Researcher: A histidine sits in the middle of this site on the 14 kDa phosphohistidine phosphatase, and the binder is a helical minibinder of 83 residues.

The target is: MAAAEGLSRIPDVDIDPDGVFKYVLIRVRPAEGAGPGKDIVRGYSWAEYHADIYDKIAAEIEKQGYNCECLGGGRISHKSKEKKIHVYGYSVGFGRAKHSVSTEKLKSSYPDYKVTWADEGY

The starting binder is: SREARKEFYRELRRQMSHYFEDLFEAYEAYKDSLSEEEKERLKAFLRRIAGEIYAMYRAVREREFRTFLRTLHRNLLALIEEI

Predicted starting complex, target first:
Amino acid sequence: MAAAEGLSRIPDVDIDPDGVFKYVLIRVRPAEGAGPGKDIVRGYSWAEYHADIYDKIAAEIEKQGYNCECLGGGRISHKSKEKKIHVYGYSVGFGRAKHSVSTEKLKSSYPDYKVTWADEGY
Amino acid sequence: SREARKEFYRELRRQMSHYFEDLFEAYEAYKDSLSEEEKERLKAFLRRIAGEIYAMYRAVREREFRTFLRTLHRNLLALIEEI
């Protein structure tokens, strides 16, 4: 019914289980109404480019009654055997995501992991 | 229409993202093997491109695309400074 109440159905984090891949931080808000939005983390090995992640995910979410804004990106190193995630770098066109925000989302989704971040790198 | 304009700028952003991400990836891969002459030619090329991106930024009114252009311009200038 209300798009704002449906935000909980959009996962905070969806990333591939292993590898080094590009990621984006996306702000999702209801398209109508004045409700608060949330920020979500998306990163996939299939994506050679940040724009391909953002455009695909934003299109899917916007069809559900939301507006999206890319808050930047970078890369994620996900080592599931070691239970480690590292977030770093930036997107050439979308900018550096605030990796501290991304990291807090990742810690919530992977509570038994060591999650770290750095601004350095590409 | 508004939807057609939105799709046009998203497609253009996607194409530009592909081009410039490839360019930055190539630089990262080969930066330690570039001669001083190659570095100067690359900087000259990047300065011309940065000027075109800035001109486009001044001409375009679509907000999301303007934000993308401004960010891209900043990163191009930062790359030139690194070289």

Modeller: That histidine is the target's H50. Every structure and binding outcome here is computed from a model of the interface, with nothing measured. Replacements are always in the binder, and each variant is compared with the parent, the best design so far.

Researcher: Y19, in the first helix, has no steady target contact. Is Y19→F likely to hurt the interaction?

Modeller: No, it is predicted to help, and it is carried forward. F19 has no steady contact either. Binder R14 gains packing against target A51, while binder N75 loses a hydrogen bond to the backbone of target S91. Neither clearly explains the gain.

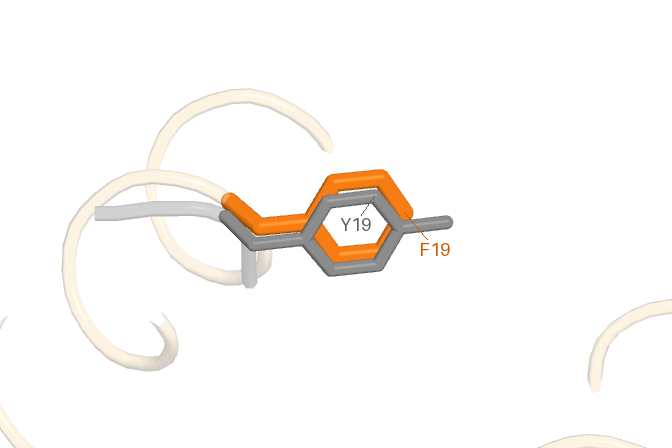
Y19→F, old side chain gray and new orange, with no target residue (blue in other close-ups) near enough to draw. Throughout, dashed lines are the polar contacts of just the one model drawn; a bond that most other predictions lack is treated as absent in the text.

Researcher: S17 grazes target Y49, H50 and A51, while E25 pairs with target R75 and rests against Y122. What's the likely effect of S17→D/E25→D?

Modeller: A large predicted loss. D17 meets target A51, and D25 keeps the salt bridge and hydrogen-bonds to target Y122. Binder R13 and R14 lose packing, which may matter, but neither replacement can be singled out.

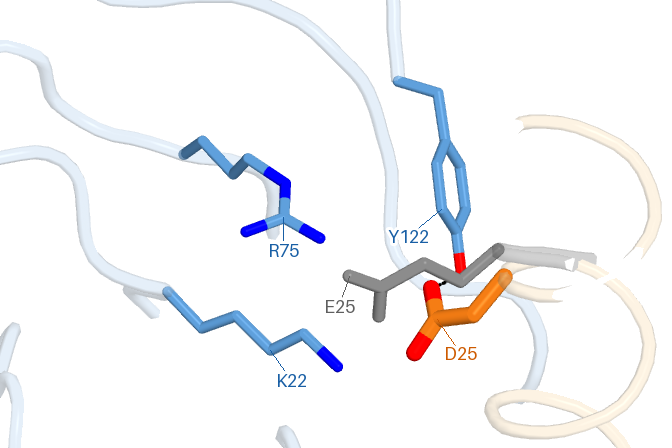
E25→D with target K22, R75 and Y122.

Researcher: R10 forms a salt bridge with target E62. Identify the impact of R10→N.

Modeller: Predicted binding strength falls sharply. N10 has no steady partner, and binder R13, R14 and F68 lose some packing. A short, neutral amide probably cannot replace arginine's reach and charge.

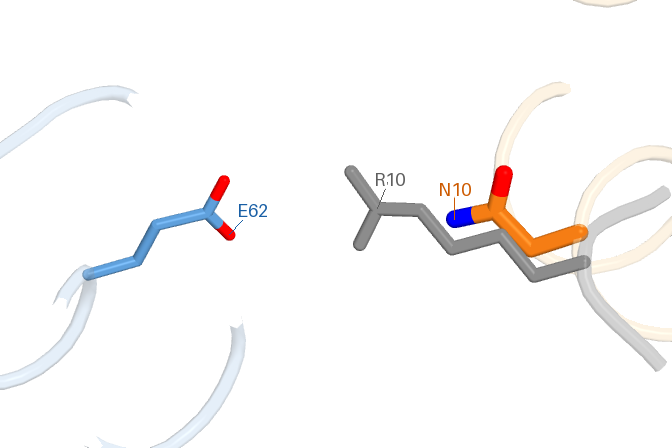
R10→N with target E62.

Researcher: R74, in the third helix, makes no lasting target contact. With R74→Q, should we expect improvement?

Modeller: No, expect no meaningful change. Q74 also stays clear of the target, so this charge seems dispensable. The parent stays.

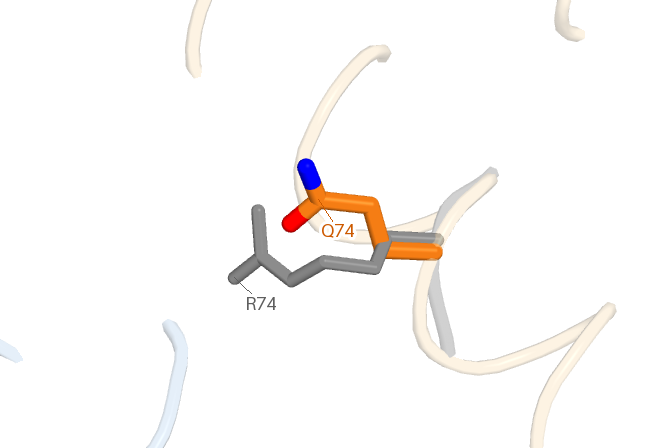
R74→Q, with no target residue near enough to draw.

Researcher: S17 only brushes target Y49 through A51, and S33 is off the interface. How does S17→D/S33→R compare with the parent?

Modeller: It falls far short in predicted affinity. D17 rests against target A51, and R33 finds no partner. Binder R13 loses its salt bridge to target D55 and hydrogen-bonds to the backbone of target G93 instead. That rearrangement may be costly, though which replacement drives it is unclear.

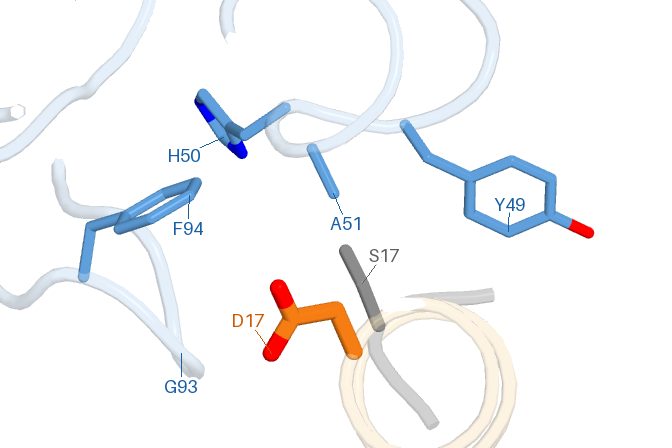
S17→D with target Y49, H50, A51, G93 and F94.

Researcher: R13 pairs with target D55 and lies against Y54 and F94, while binder F68 covers target G93 and F94. Would R13→Q/F68→Y bind more weakly or more strongly?

Modeller: More weakly, the prediction says. Y68 preserves the ring's contacts, but Q13 only skims target A51 and F94. Losing arginine's charge and long packing surface is a plausible cause, although it is not isolated. New contacts from binder K6 and R10 apparently fail to compensate.

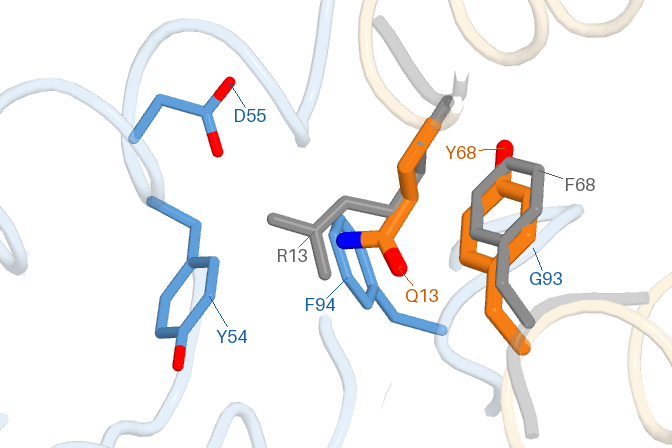
R13→Q/F68→Y with target Y54, D55, G93 and F94.

Researcher: F24 sits against target V92 and Y122, and binder L72 just reaches target V92 and G93. Is F24→I/L72→F likely to hurt?

Modeller: Yes, predicted binding suffers badly. I24 keeps the same partners and F72 presses against target V92 and G93, but binder R14, H18 and T71 lose packing. Moving bulk from one helix to another may disturb how the binder sits.

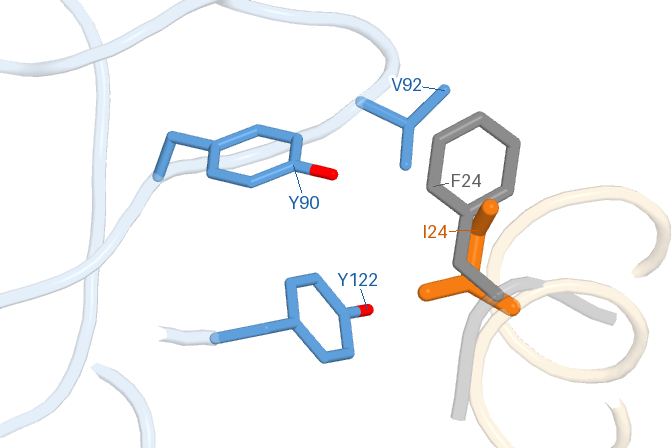
F24→I with target Y90, V92 and Y122.

Researcher: E21 forms a salt bridge with target K22, hydrogen-bonds to H50's side chain and backbone, and lies against Y49, H50 and V92. What's the likely effect of E21→A?

Modeller: A large loss in computed binding. A21 still touches target Y49, and its backbone hydrogen-bonds to target Y122, but the links to K22 and H50 vanish. A methyl group offers neither charge nor hydrogen bonds, so the glutamate probably anchors the center of the site.

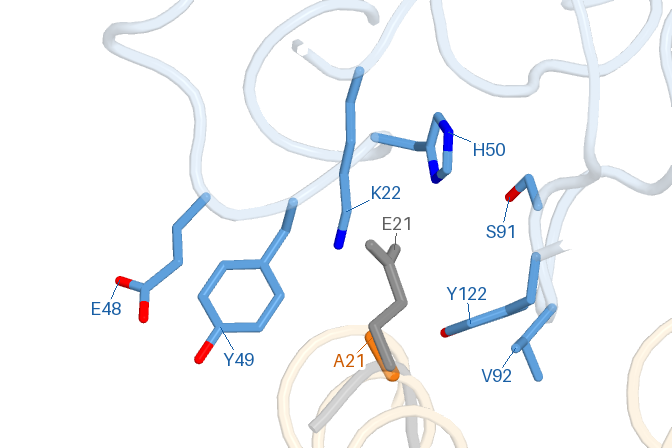
E21→A with target K22, Y49, H50, V92 and Y122.

Researcher: Neither L23 nor Y30 steadily touches the target. Identify the impact of L23→I/Y30→N.

Modeller: Predicted binding strength is essentially unaffected, and the parent stays. Both new residues remain outside the interface, which probably explains the tolerance.

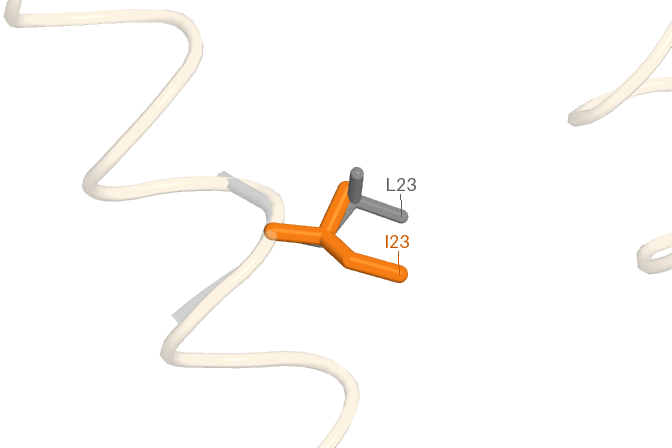
L23→I, with no target residue near enough to draw.

Researcher: F24 contacts target V92 and Y122, and E25 contacts target R75 and Y122. If we introduce F24→Y/E25→L, should the binder improve?

Modeller: No, expect a steep decline. The binder cannot be placed reliably, so there are no new contacts to interpret. Removing the acid beside target R75 or adding a hydroxyl to a nonpolar contact could each contribute, but that is conjecture.

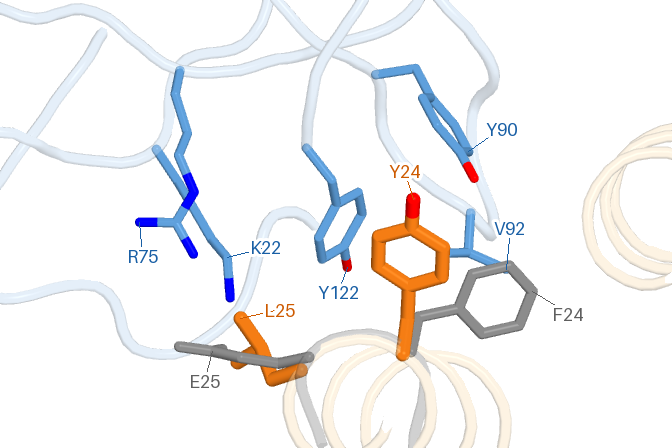
F24→Y/E25→L with target K22, R75, Y90, V92 and Y122.

Researcher: F20 lightly touches target V92, and E28 leans on target Y122. How does F20→E/E28→I compare with the parent?

Modeller: Its modelled affinity is far lower. E20 lies against target V92, I28 hardly reaches target Y122, and binder R13, R14 and H18 lose packing. A charge beside valine may pay for shedding water without gaining a partner, though I28 could share the blame.

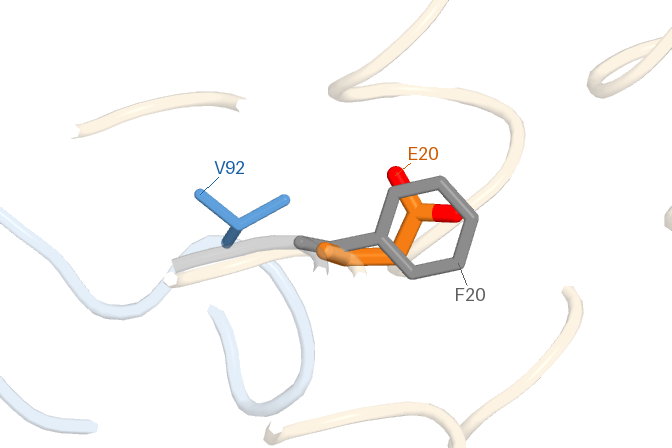
F20→E with target V92.

Researcher: Back to R10 and its salt bridge with target E62. Would R10→A bind more weakly or more strongly?

Modeller: More weakly, by prediction. A10 merely grazes target D55. Both alanine and asparagine give up the salt bridge, which supports its value. Alanine's smaller penalty may reflect the neighboring packing staying intact.

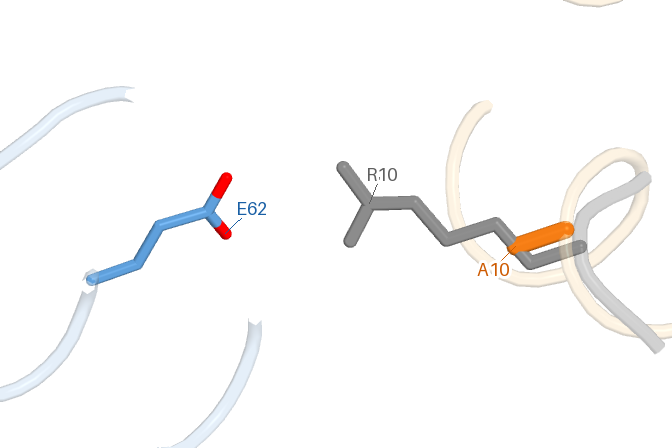
R10→A with target E62.

Researcher: R5 has no steady target contact, and S17 skims target Y49, H50 and A51. Is R5→E/S17→D likely to hurt?

Modeller: No, it is predicted to help, and this variant becomes the parent. D17 rests against target A51 and now hydrogen-bonds to its backbone, as a carboxylate can with an exposed NH. E5 has no steady target contact. Since D17 also appears in two much poorer variants, its value seems to depend on the accompanying replacement, in a way the contacts don't explain.

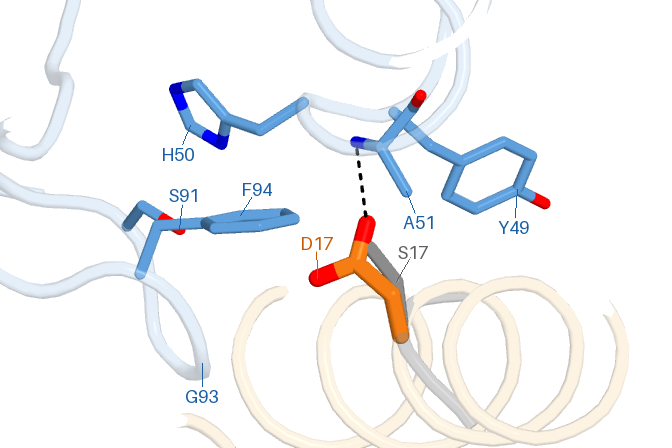
S17→D with target Y49, H50, A51, S91, G93 and F94.

Researcher: In this parent, E25 pairs with target K22 and R75 and lies against Y122. What's the likely effect of E25→D alone?

Modeller: No real change is predicted, so the parent keeps E25. D25 retains those contacts and adds a hydrogen bond to target Y122, suggesting that either acid serves. This variant differs from the much poorer S17→D/E25→D only by R5→E, so E5 does appear to matter in this setting.

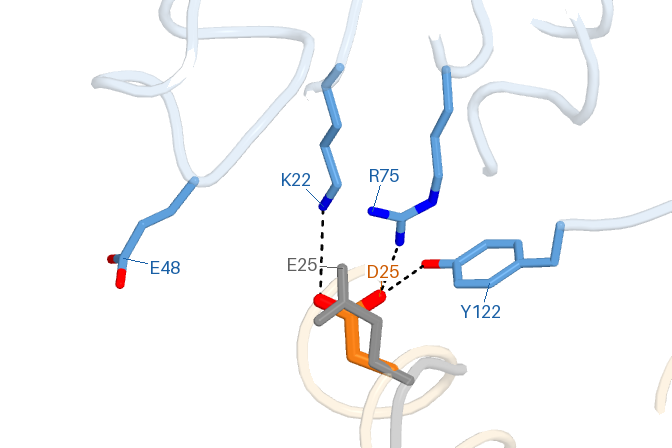
E25→D with target K22, E48, R75 and Y122.

Researcher: L72 makes only glancing contact with target V92 and G93. Identify the impact of L72→S.

Modeller: Computed binding strength drops greatly. S72 has no steady target contact, binder R10 and R13 lose their salt bridges, and binder R47 comes near the like-charged target R96. Leucine may brace the helices in their binding arrangement, a job a small polar residue would do poorly.

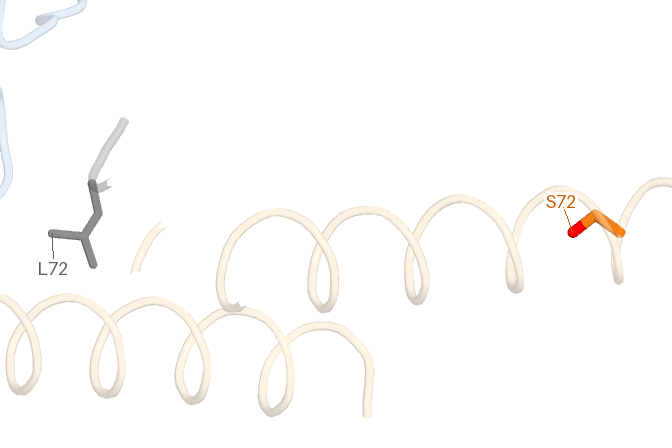
L72→S, with the old binder overlaid on the new pose and no target residue near enough to draw.

Researcher: F68 lies over target G93 and F94. With F68→I, should we expect improvement?

Modeller: No, expect a decline. I68 still touches target F94 but loses G93, and binder R10 loses its salt bridge. Glycine leaves the backbone exposed, and a flat ring probably covers it better than a branched chain. Tyrosine also keeps that contact in the earlier paired variant.

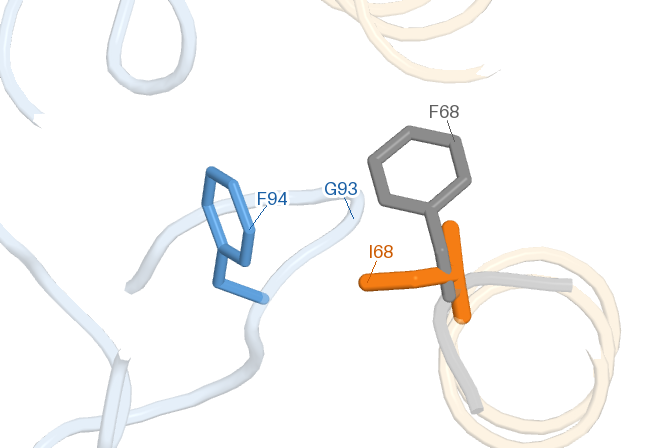
F68→I with target G93 and F94.

Researcher: E25 engages target K22, R75 and Y122, while E40, in the binder's second helix, is off the interface. How does E25→D/E40→A compare with the parent?

Modeller: It matches closely in predicted affinity and is not carried forward. D25 holds target R75 and Y122, though not K22, and A40 makes no steady contact. The link from this position to target K22 seems expendable.

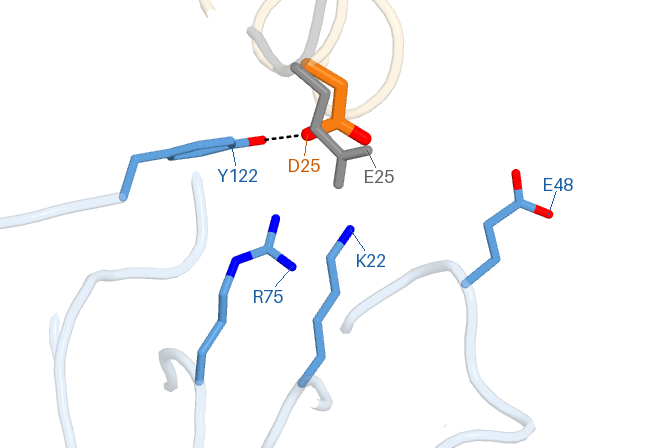
E25→D with target K22, E48, R75 and Y122.

Researcher: D17 touches target A51 and hydrogen-bonds to its backbone. Would D17→E bind more weakly or more strongly?

Modeller: Much more weakly, in the model. E17 keeps those contacts and even adds a hydrogen bond to the backbone of target H50, but binder R14, H18 and F68 lose packing. The extra methylene may push its neighbors off the surface, costing more than the new bond returns.

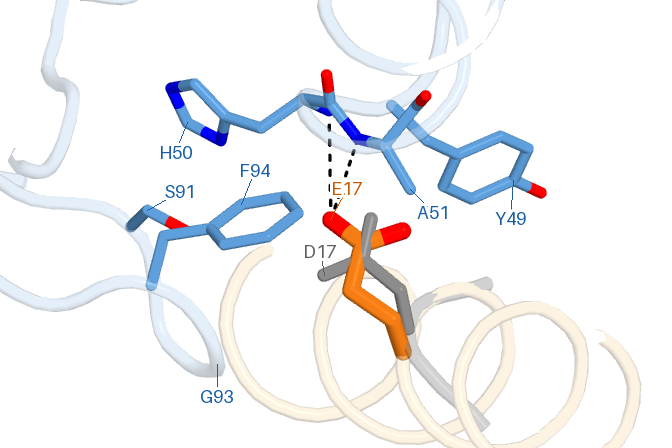
D17→E with target Y49, H50, A51, S91, G93 and F94.

Researcher: D22 lies against target Y49 and hydrogen-bonds to it, while A26 has no steady target contact. Is D22→S/A26→G likely to hurt?

Modeller: Yes, a large loss is predicted. S22 keeps the hydrogen bond without the packing, and G26 stays off the target. Binder E21, T71 and N75 lose packing along the target's Y90 to G93 stretch, while binder L79 gains some. Glycine may loosen the helix, but its effect cannot be separated from serine's.

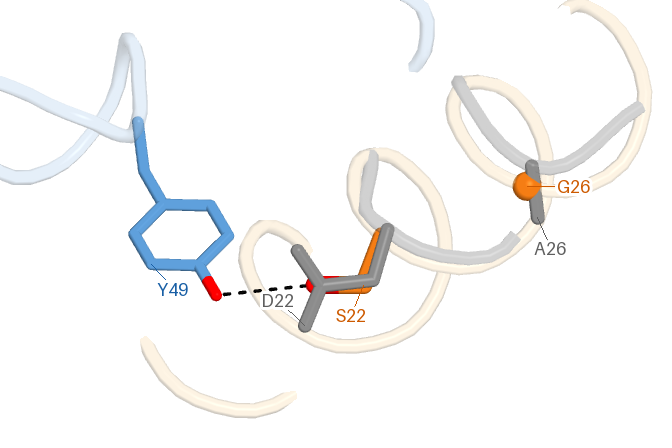
D22→S/A26→G with target Y49.

Researcher: Which design comes out best overall?

Modeller: The one carrying R5→E/S17→D/Y19→F. It is predicted to bind better than the start, and its interface is modelled with confidence.

Its sequence is: SREAEKEFYRELRRQMDHFFEDLFEAYEAYKDSLSEEEKERLKAFLRRIAGEIYAMYRAVREREFRTFLRTLHRNLLALIEEI

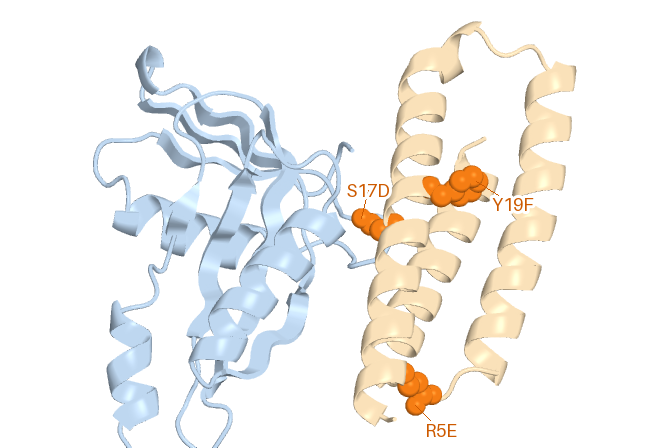
The whole final complex, target pale blue and binder pale orange, with side chains that differ from the start as orange spheres.

Researcher: What does this target want from a binder?

Modeller: At the center, the predictions favor acids along the binder's first helix: glutamate at 21 for target K22 and H50, and either acid at 25 for target R75. Aspartate at 17 suits the backbone of target A51, though it is favored only alongside binder E5. Earlier in that helix, they favor arginines at 10 and 13, facing target E62 and D55.

Around those charges, they favor close packing, with a ring at binder position 68 over target G93 and F94, and leucine at 72. The best design also keeps F24 against target V92 and Y122, D22 against target Y49, and F20 near target V92, although the evidence for those comes only from paired replacements. Off the interface, phenylalanine is preferred to tyrosine at binder position 19.

The predictions argue against removing the charge at binder positions 10 or 21, lengthening the acid at 17, swapping the ring at 68 for a branched chain, or making 72 small and polar. They favor side chains that reach their own partners while leaving their neighbors' contacts in place.